A phenylalanine on a loop stands out among the many arginines and histidines of this binding site on XerA, a tyrosine recombinase from Thermoprotei. All structures and binding outcomes described here come from computation, not experiment.

The target sequence is: MARAGSIESLPPPPRDIREYSLEDAARLFLTILESTGWSSKTIKVYRAALKDFLKSYGRVRVGDASHMTYVQWMSSVSERVRKGVISRTTAHYYSIMVRRFLKWAGVEGVMRPFSRGERRFSGSLSWRDVEALLSASRDIIDALIVSMLAETGLRVSELLSLRLSDVDLGRGVVRVVGKYGKERIVFLGPLSRMLLEEYLASNPLPPDSRIIELSYQAVYKRLKSLAKRAGLDPRKVRPHILRHTFATEALRRGMSLAALQRLLGHSDIKVTQLYLHMTYDDVEREYYQTFASPMLTQPLQSPQQTGMYPPAMVYDTYPQHRFQHPQGYGHPHTIQAGMTPDTSRGYGRVVPSRRRGGARVR

The starting minibinder, 84 residues long, is: MSLLEEMFRELREEFIEPIELFDEFFSKNEDFNILFANFLNLYDAYKDGEVSEEEAKEEAEELKEEIDEVIEEVLEEYLEEFGR

Here is the predicted structure of the unmutated complex.
Amino acid sequence: MARAGSIESLPPPPRDIREYSLEDAARLFLTILESTGWSSKTIKVYRAALKDFLKSYGRVRVGDASHMTYVQWMSSVSERVRKGVISRTTAHYYSIMVRRFLKWAGVEGVMRPFSRGERRFSGSLSWRDVEALLSASRDIIDALIVSMLAETGLRVSELLSLRLSDVDLGRGVVRVVGKYGKERIVFLGPLSRMLLEEYLASNPLPPDSRIIELSYQAVYKRLKSLAKRAGLDPRKVRPHILRHTFATEALRRGMSLAALQRLLGHSDIKVTQLYLHMTYDDVEREYYQTFASPMLTQPLQSPQQTGMYPPAMVYDTYPQHRFQHPQGYGHPHTIQAGMTPDTSRGYGRVVPSRRRGGARVR
Amino acid sequence: MSLLEEMFRELREEFIEPIELFDEFFSKNEDFNILFANFLNLYDAYKDGEVSEEEAKEEAEELKEEIDEVIEEVLEEYLEEFGR
């Protein structure tokens, strides 16, 4: 793809450009883009936008065009969006491409489309909200559900299907079998690892036992109750919202989209093709760079760290007598390490590369 | 196919089209990537039966509005780098 350059780096229009029709000026503009090595994809987008504009204004001379010319055209574009004839995304690139053409041609005063920078995405919780849910936990199962969904990105169905033999606590690794038998490796975060160790110490399980024996509906009810106790809107606290929160936090901390998609296990073919050569070693490195840094997981003795930090704080939010030791667990269990082949490494080897320095995700 | 499934298909195209057209520019944008990951999570949750149709519709509509705003913002950044 040709490197995007500024319109100002293009050859200027002819000195007599004001005498051209907008159609002739657009033809010249597109020729200039071709001759200066812009990608055919970018040129195709300009051509489509200009074709739409020129249907109504192609005979107008550049010297007679104005901000009003652009506004009148944009009004017609907006009407077609309201009628569903074109998408809002198409309207955005139409307006931008035509405005940049008009600027190159010397038409002054054409205003930019509306733009706003500051926003919050409504589909995820903040990390402070996750901390509030953990502090509102009444038993270790509540804390495990929240911590594992927020630190690993597991689907609720995958969390509920985990057996002790799927977990290697020593390495902090969980083997997950998703839809169609596809395996992946995810990593336990520090809180999840610590909580799971504490849970198993008090509740020994056979290796083939499910770690959390709840239905999906039971998890859903527990999360709603946690939200109420934490002062959060219960409608905004659902199991997959914790996956959104994991994804958002990982990306904001600099994890590549490719590594994140491998951890989340999305099956979209386009995204899968982008990371075909990424190894589990690469994903592991990105995970620990993202979540295991002292500056990210938290520093010594901060007030905020106190709310999340050691098992003793979990006990402060967890009345210990509230949760009785489950009976019927017979034998101590051994983690069934290595009994399942690690076919999850079938994603080949990838040169270490990318990323953090502005690497592209492809 | 249901109206919701059509909405998901259309929404997926709204994420894919900018990548295909301006690949490098959108694939580096944090907000775009967050919304794309959230869409993929929602779609998987819907296919797995982990969200009701009503919840899925509500979240998909929110994503649609959010991605339209992010696309406009990213394209304006492209123009600033490109047209100034």

The binder's second helix runs past that phenylalanine, target F121, and along target H240, R243 and H244, while its first and third helices add further contacts. Each candidate edits the baseline, meaning the best design so far. Edited residues always belong to the binder, and the partners they touch belong to the target.

Loop residue E50 rests against target Y216 and makes a backbone hydrogen bond to it, while E76 in helix 3 only grazes the area around R99. What do E50->L and E76->F do together?

The modelled interaction gets much weaker, and no reliable pose emerges. Trading two acids for hydrophobic groups may suit this basic surface poorly, but there are no new contacts to inspect.

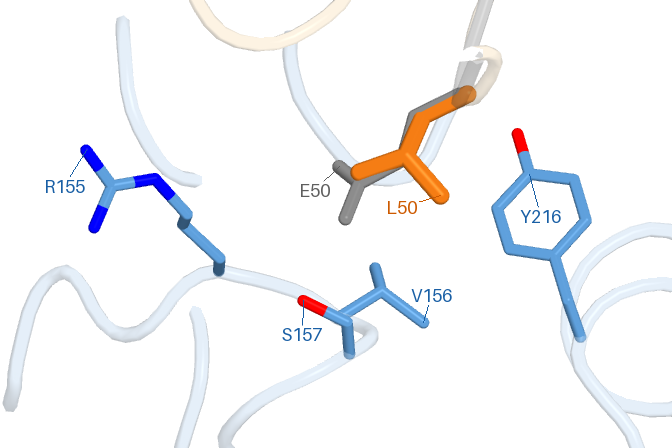
E50->L is overlaid on the baseline pose, with the old side chain gray, the new one orange and target R155, V156 and Y216 blue. The close-ups each come from a single predicted structure, whose polar contacts are dashed; only those that persist from model to model count as bonds in the text.

In helix 2, N41 hydrogen-bonds to target R243, H244 and H266, and E30 forms a salt bridge with R252. I19 and R84 have no steady partners. How does a candidate with I19->Y, E30->I, N41->Y and R84->T compare?

Its modelled interaction is weaker. Y19 reaches L274 and Y275, but I30 loses the salt bridge, and Y41 packs against R243, H244, A247 and L264 without hydrogen bonding. The added packing probably cannot repay the lost polar contacts.

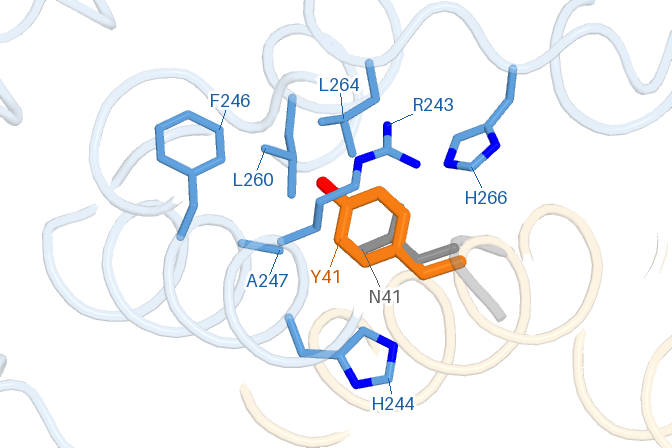
N41->Y is shown among target R243, H244, A247, L264 and H266.

D48 pairs with target R155 and K179, E50 touches Y216, E80 brushes R100 and R112, and K28 has no regular contact. What follows from K28->L, D48->E, E50->R and E80->D?

A large weakening follows, and the model cannot place the binder with confidence. Charge reversal at position 50 is a plausible cause, though it is not tested alone.

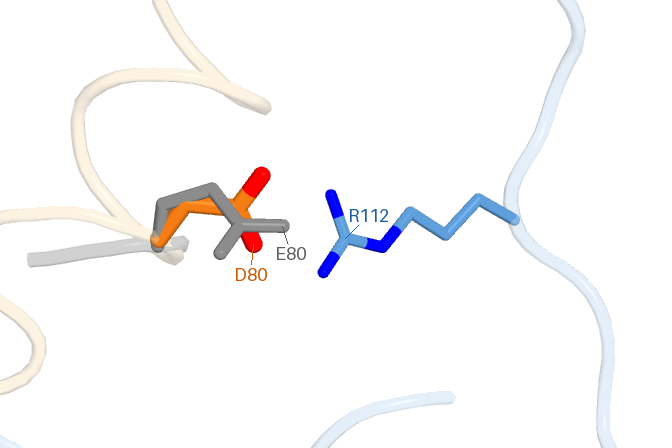
E80->D is overlaid on the baseline pose near target R112.

L35 and V70 lie against target F121, V70 also meets R119, L79 touches R100, and N41 holds its hydrogen bonds. What happens with L35->M, N41->A, V70->Y and L79->Y?

The computed interaction weakens, and the pose shifts. M35 keeps F121, but Y70 retains only R119, Y79 loses contact, and A41 merely touches H244. Alanine's inability to make side-chain hydrogen bonds may contribute.

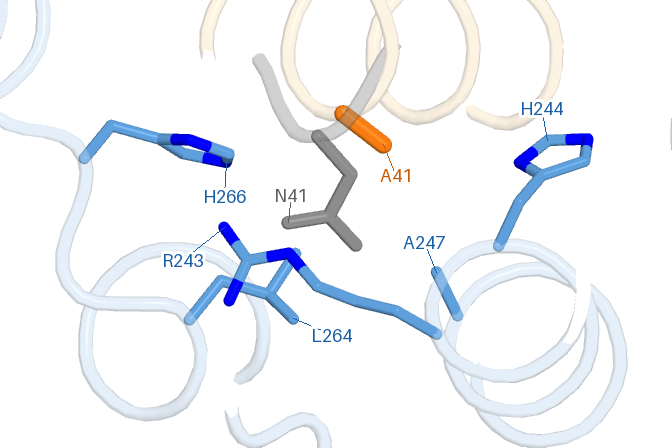
N41->A appears beside target R243, H244 and H266.

N38 sits against target H244 and E30 pairs with R252, while E14 skims T89 and F82 skims A4 and G5. Where do E14->Y, E30->P, N38->Q and F82->K lead?

The modelled interaction stays about the same, so the starting design remains the baseline. Q38 adds G123 and a hydrogen bond to T248, and Y14 bonds to R88, while P30 and K82 have no steady partners. Gains and losses may cancel.

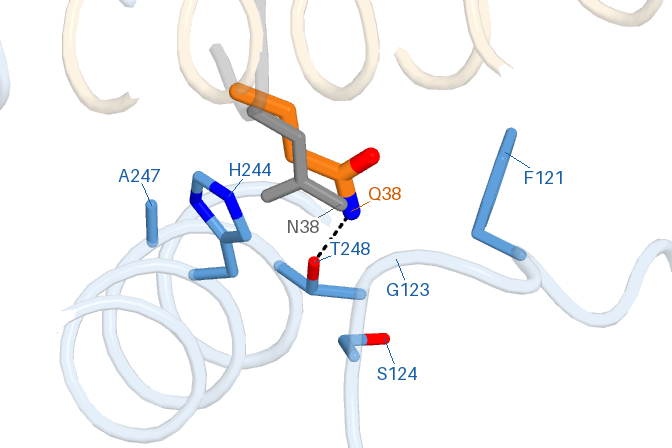
N38->Q is drawn with target F121, G123, H244 and T248.

L40 packs against target H266 and V271, D48 pairs with R155 and K179, E59 engages R238 and H240, and E72 touches H92. What is the effect of L40->P, D48->H, E59->D and E72->V?

Predicted binding is far weaker, with no dependable pose. Proline may distort the middle of helix 2, and two acids are removed as well, so the cause remains uncertain.

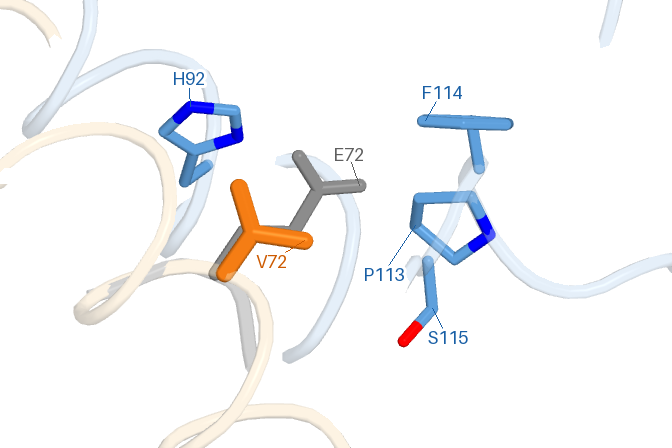
E72->V is overlaid on the baseline pose near target H92 and P113.

I16 in helix 1 touches target K270, E30 pairs with R252, N38 meets H244, and F82 lies loosely by A4 and G5. How do I16->L, E30->T, N38->L and F82->G fare?

The modelled interaction gets stronger, and all four edits enter the baseline. L16 and L38 keep the same partners, T30 packs against L251 and R252, and G82 grazes W38. Binder E59 also gains a hydrogen bond to H244. Leucine may better suit the space near F121, but no single edit can take the credit.

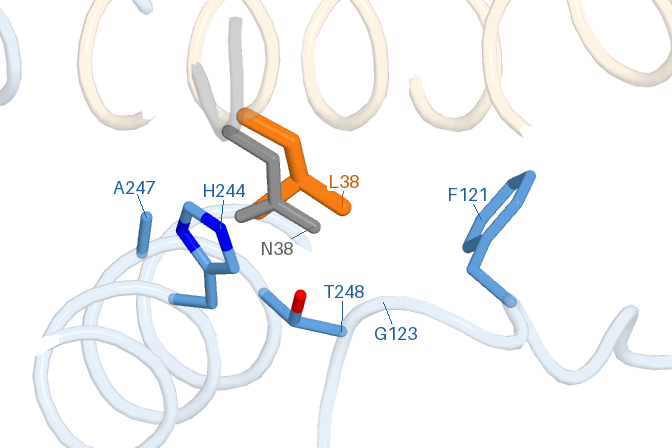
N38->L is shown with target F121, G123, H244 and T248.

T30 now touches target L251 and R252, and D44 pairs with R155. E59 bonds to R238, H240 and H244, and E76 pairs with R99 and R100. What comes of T30->N, D44->E, E59->N and E76->Q?

This candidate has a much weaker computed interaction. N30 bonds to the L251 backbone, and E44 keeps R155 while adding S267, but N59 and Q76 lose their salt bridges. Binder N41 also loses its bond to H244. Reduced negative charge may matter, or the longer E44 may unsettle its neighbours.

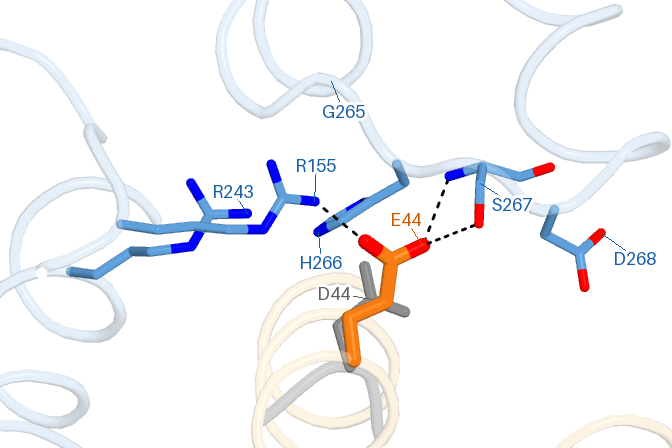
D44->E appears with target R155, R243, H266 and S267.

L38 rests on target H244, and K64 in helix 3 lies against R88, which is also positively charged. What do L38->F and K64->Q bring?

They strengthen the modelled interaction, and both are carried forward. F38 spans F121, G123, S124 and H244, while Q64 still touches R88 without the like charge. Fuller aromatic packing and reduced repulsion are both reasonable explanations.

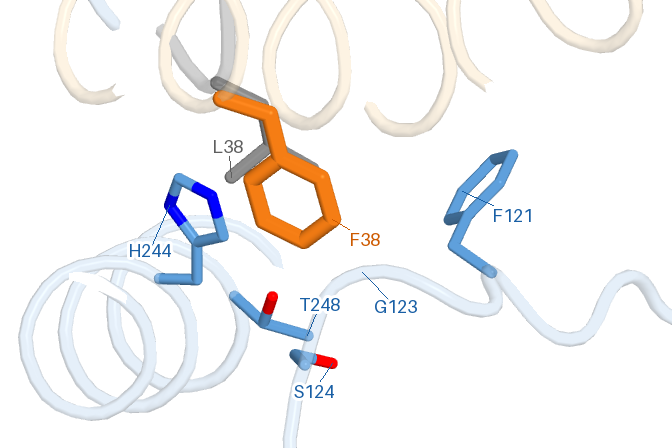
L38->F is drawn among target F121, G123, S124 and H244.

P18 touches target T89, L21 touches Y93, Q64 meets R88, and G82 hovers by A4, G5 and W38. What results from P18->A, L21->R, Q64->K and G82->E?

Predicted binding is essentially unchanged, and the baseline stands. A18 only grazes Y93, R21 keeps it, and E82 hydrogen-bonds to S39 and T42, replacing bonds from binder G83. K64 restores the like charge at no evident net cost, which hints that F38 drove the previous gain, although the other edits could mask a penalty.

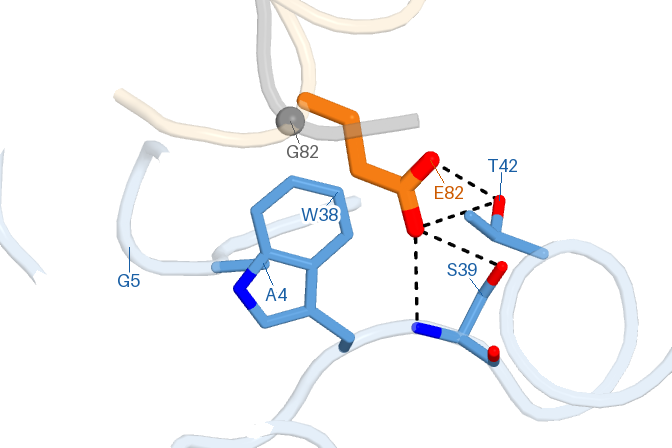
G82->E is shown near target W38, S39 and T42.

L35 and V70 flank target F121, L40 covers H266 and V271, and E62 hydrogen-bonds to S122. How does the binder respond to L35->E, L40->A, E62->V and V70->A?

Its modelled interaction gets weaker. In a shifted pose, E35, V62 and A70 lack steady contacts, and A40 keeps only H266. Binder D31 and I34 also leave F121, suggesting that the lost cover around this ring matters.

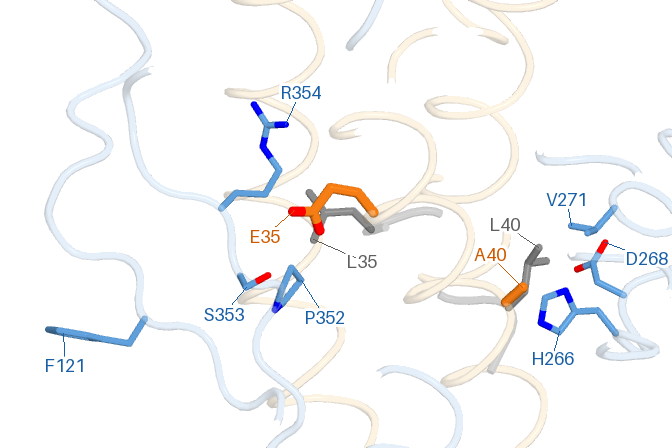
L40->A and L35->E appear with target F121, H266 and V271.

The small A45 fits against target H240, and E55 pairs with R238 and hydrogen-bonds to Y220. What about A45->D and E55->K?

The computed interaction weakens sharply. The binder shifts, D45 pairs with R3 instead, and K55 has no steady partner. Lysine is probably repelled by R238, and aspartate may fit poorly where a methyl group sat.

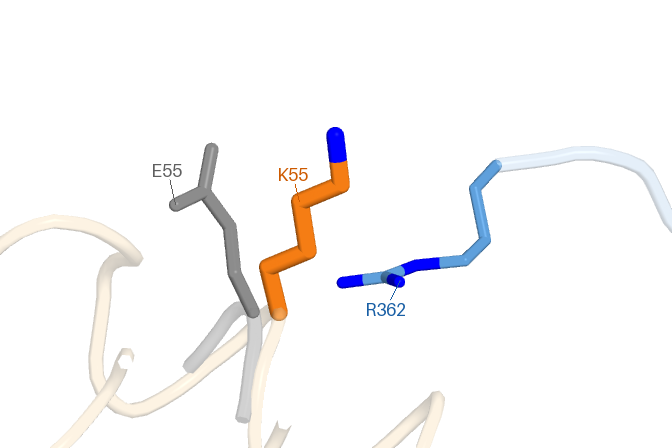
E55->K is shown with target R362, the old binder overlaid on the new pose.

I34 nestles among target F121, T248, L251 and R252, and D44 bonds to R155 and S267. E17 touches T89, and D68 engages R88 and H92. How do E17->S, I34->F, D44->E and D68->Q turn out?

The result is a far weaker modelled interaction. S17 bonds to Y93 and E44 keeps its partners, but F34 loses F121 and T248, and Q68 loses its polar bonds. Phenylalanine may be too bulky at position 34. D44->E has now accompanied two large losses, though its own contacts do not explain them.

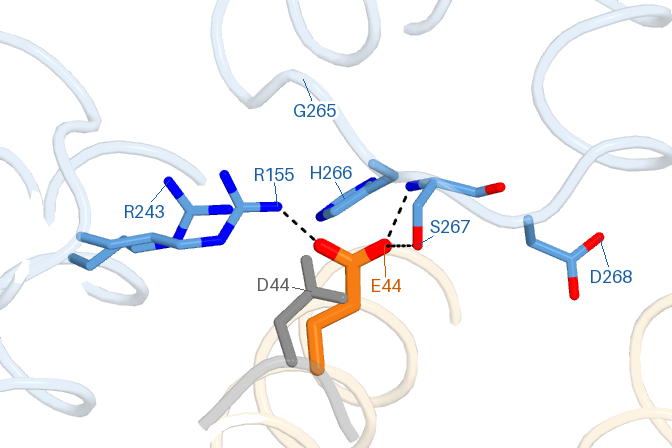
D44->E is drawn beside target R155, H266 and S267.

E59 bonds to target R238, H240 and H244. E81 brushes A4, and E24 and F39 have no steady partners. What do E24->G, F39->H, E59->A and E81->R produce?

The modelled interaction becomes stronger, making this the baseline. G24, H39 and A59 make no steady contacts, and R81 just reaches G5 and S6, so local contacts do not explain the gain. Helix 1 may contribute, as binder R12, E13 and E17 gain contacts with V271, K270 and Y93, respectively. E59's bonds appear dispensable here, a caution against blaming earlier losses on their removal.

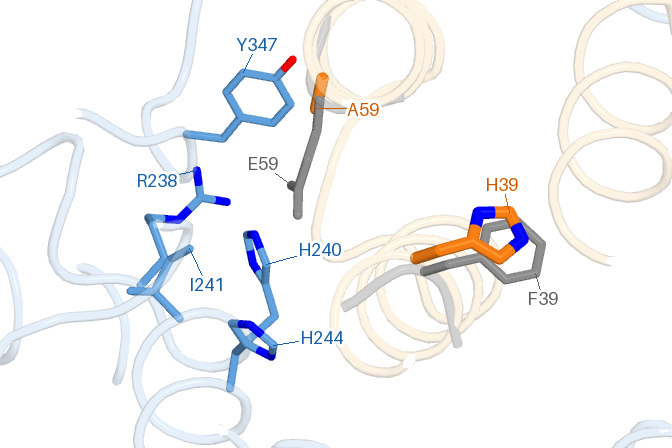
E59->A and F39->H appear with target R238, H240, H244 and Y347.

N41 still hydrogen-bonds to target R243, H244 and H266, and Y78 in helix 3 bonds to T42. What happens after N41->G and Y78->S?

Predicted binding gets much weaker. G41 scarcely reaches R243 and H266, and S78 loses T42. Glycine may loosen the helix, but the feature shared with the tyrosine and alanine candidates is the loss of N41's hydrogen bonds.

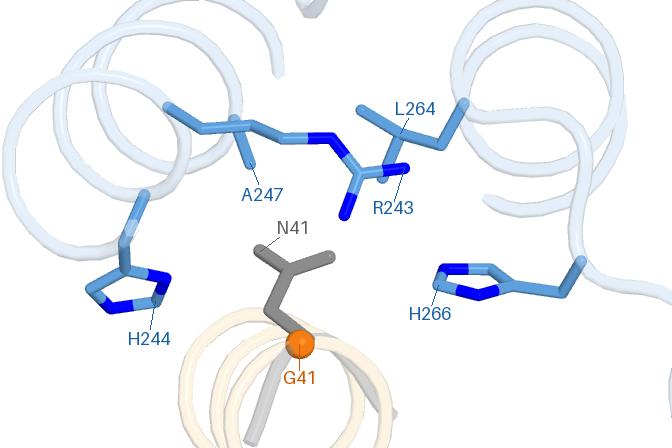
N41->G is shown among target R243, H244 and H266.

The best design carries I16->L, E24->G, E30->T, N38->F (by way of leucine), F39->H, E59->A, K64->Q, E81->R and F82->G. Its interface is confidently predicted, and its modelled interaction is far stronger than that of the starting design.

Its sequence is: MSLLEEMFRELREEFLEPIELFDGFFSKNTDFNILFAFHLNLYDAYKDGEVSEEEAKEAAEELQEEIDEVIEEVLEEYLERGGR

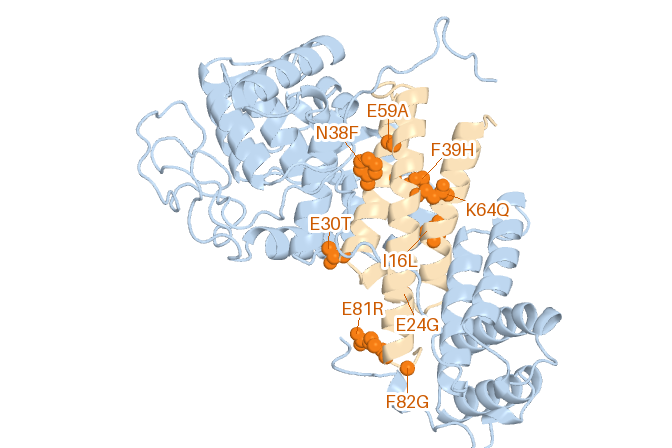
The final complex shows the target pale blue, the binder pale orange and the side chains that differ from the start as orange spheres.

The predictions favor a binder whose second helix combines hydrophobic packing with well-placed polar groups. That means an aromatic ring at position 38 between target F121 and H244, aliphatic side chains at 34, 35 and 40, and a small residue at 45. Asparagine at 41 supplies hydrogen bonds to target R243, H244 and H266, and aspartate at 44 pairs with R155 and R243. Around this core, the models favor acids at binder positions 50, 55, 68 and 76 facing the basic surface, though none is needed at 30 or 59.

The predictions disfavor positive charge at 50 or 55, proline at 40, replacement of N41, a longer acid at 44, extra bulk at 34 and loss of the packing around target F121. Because every candidate combines edits, each of these preferences remains an inference.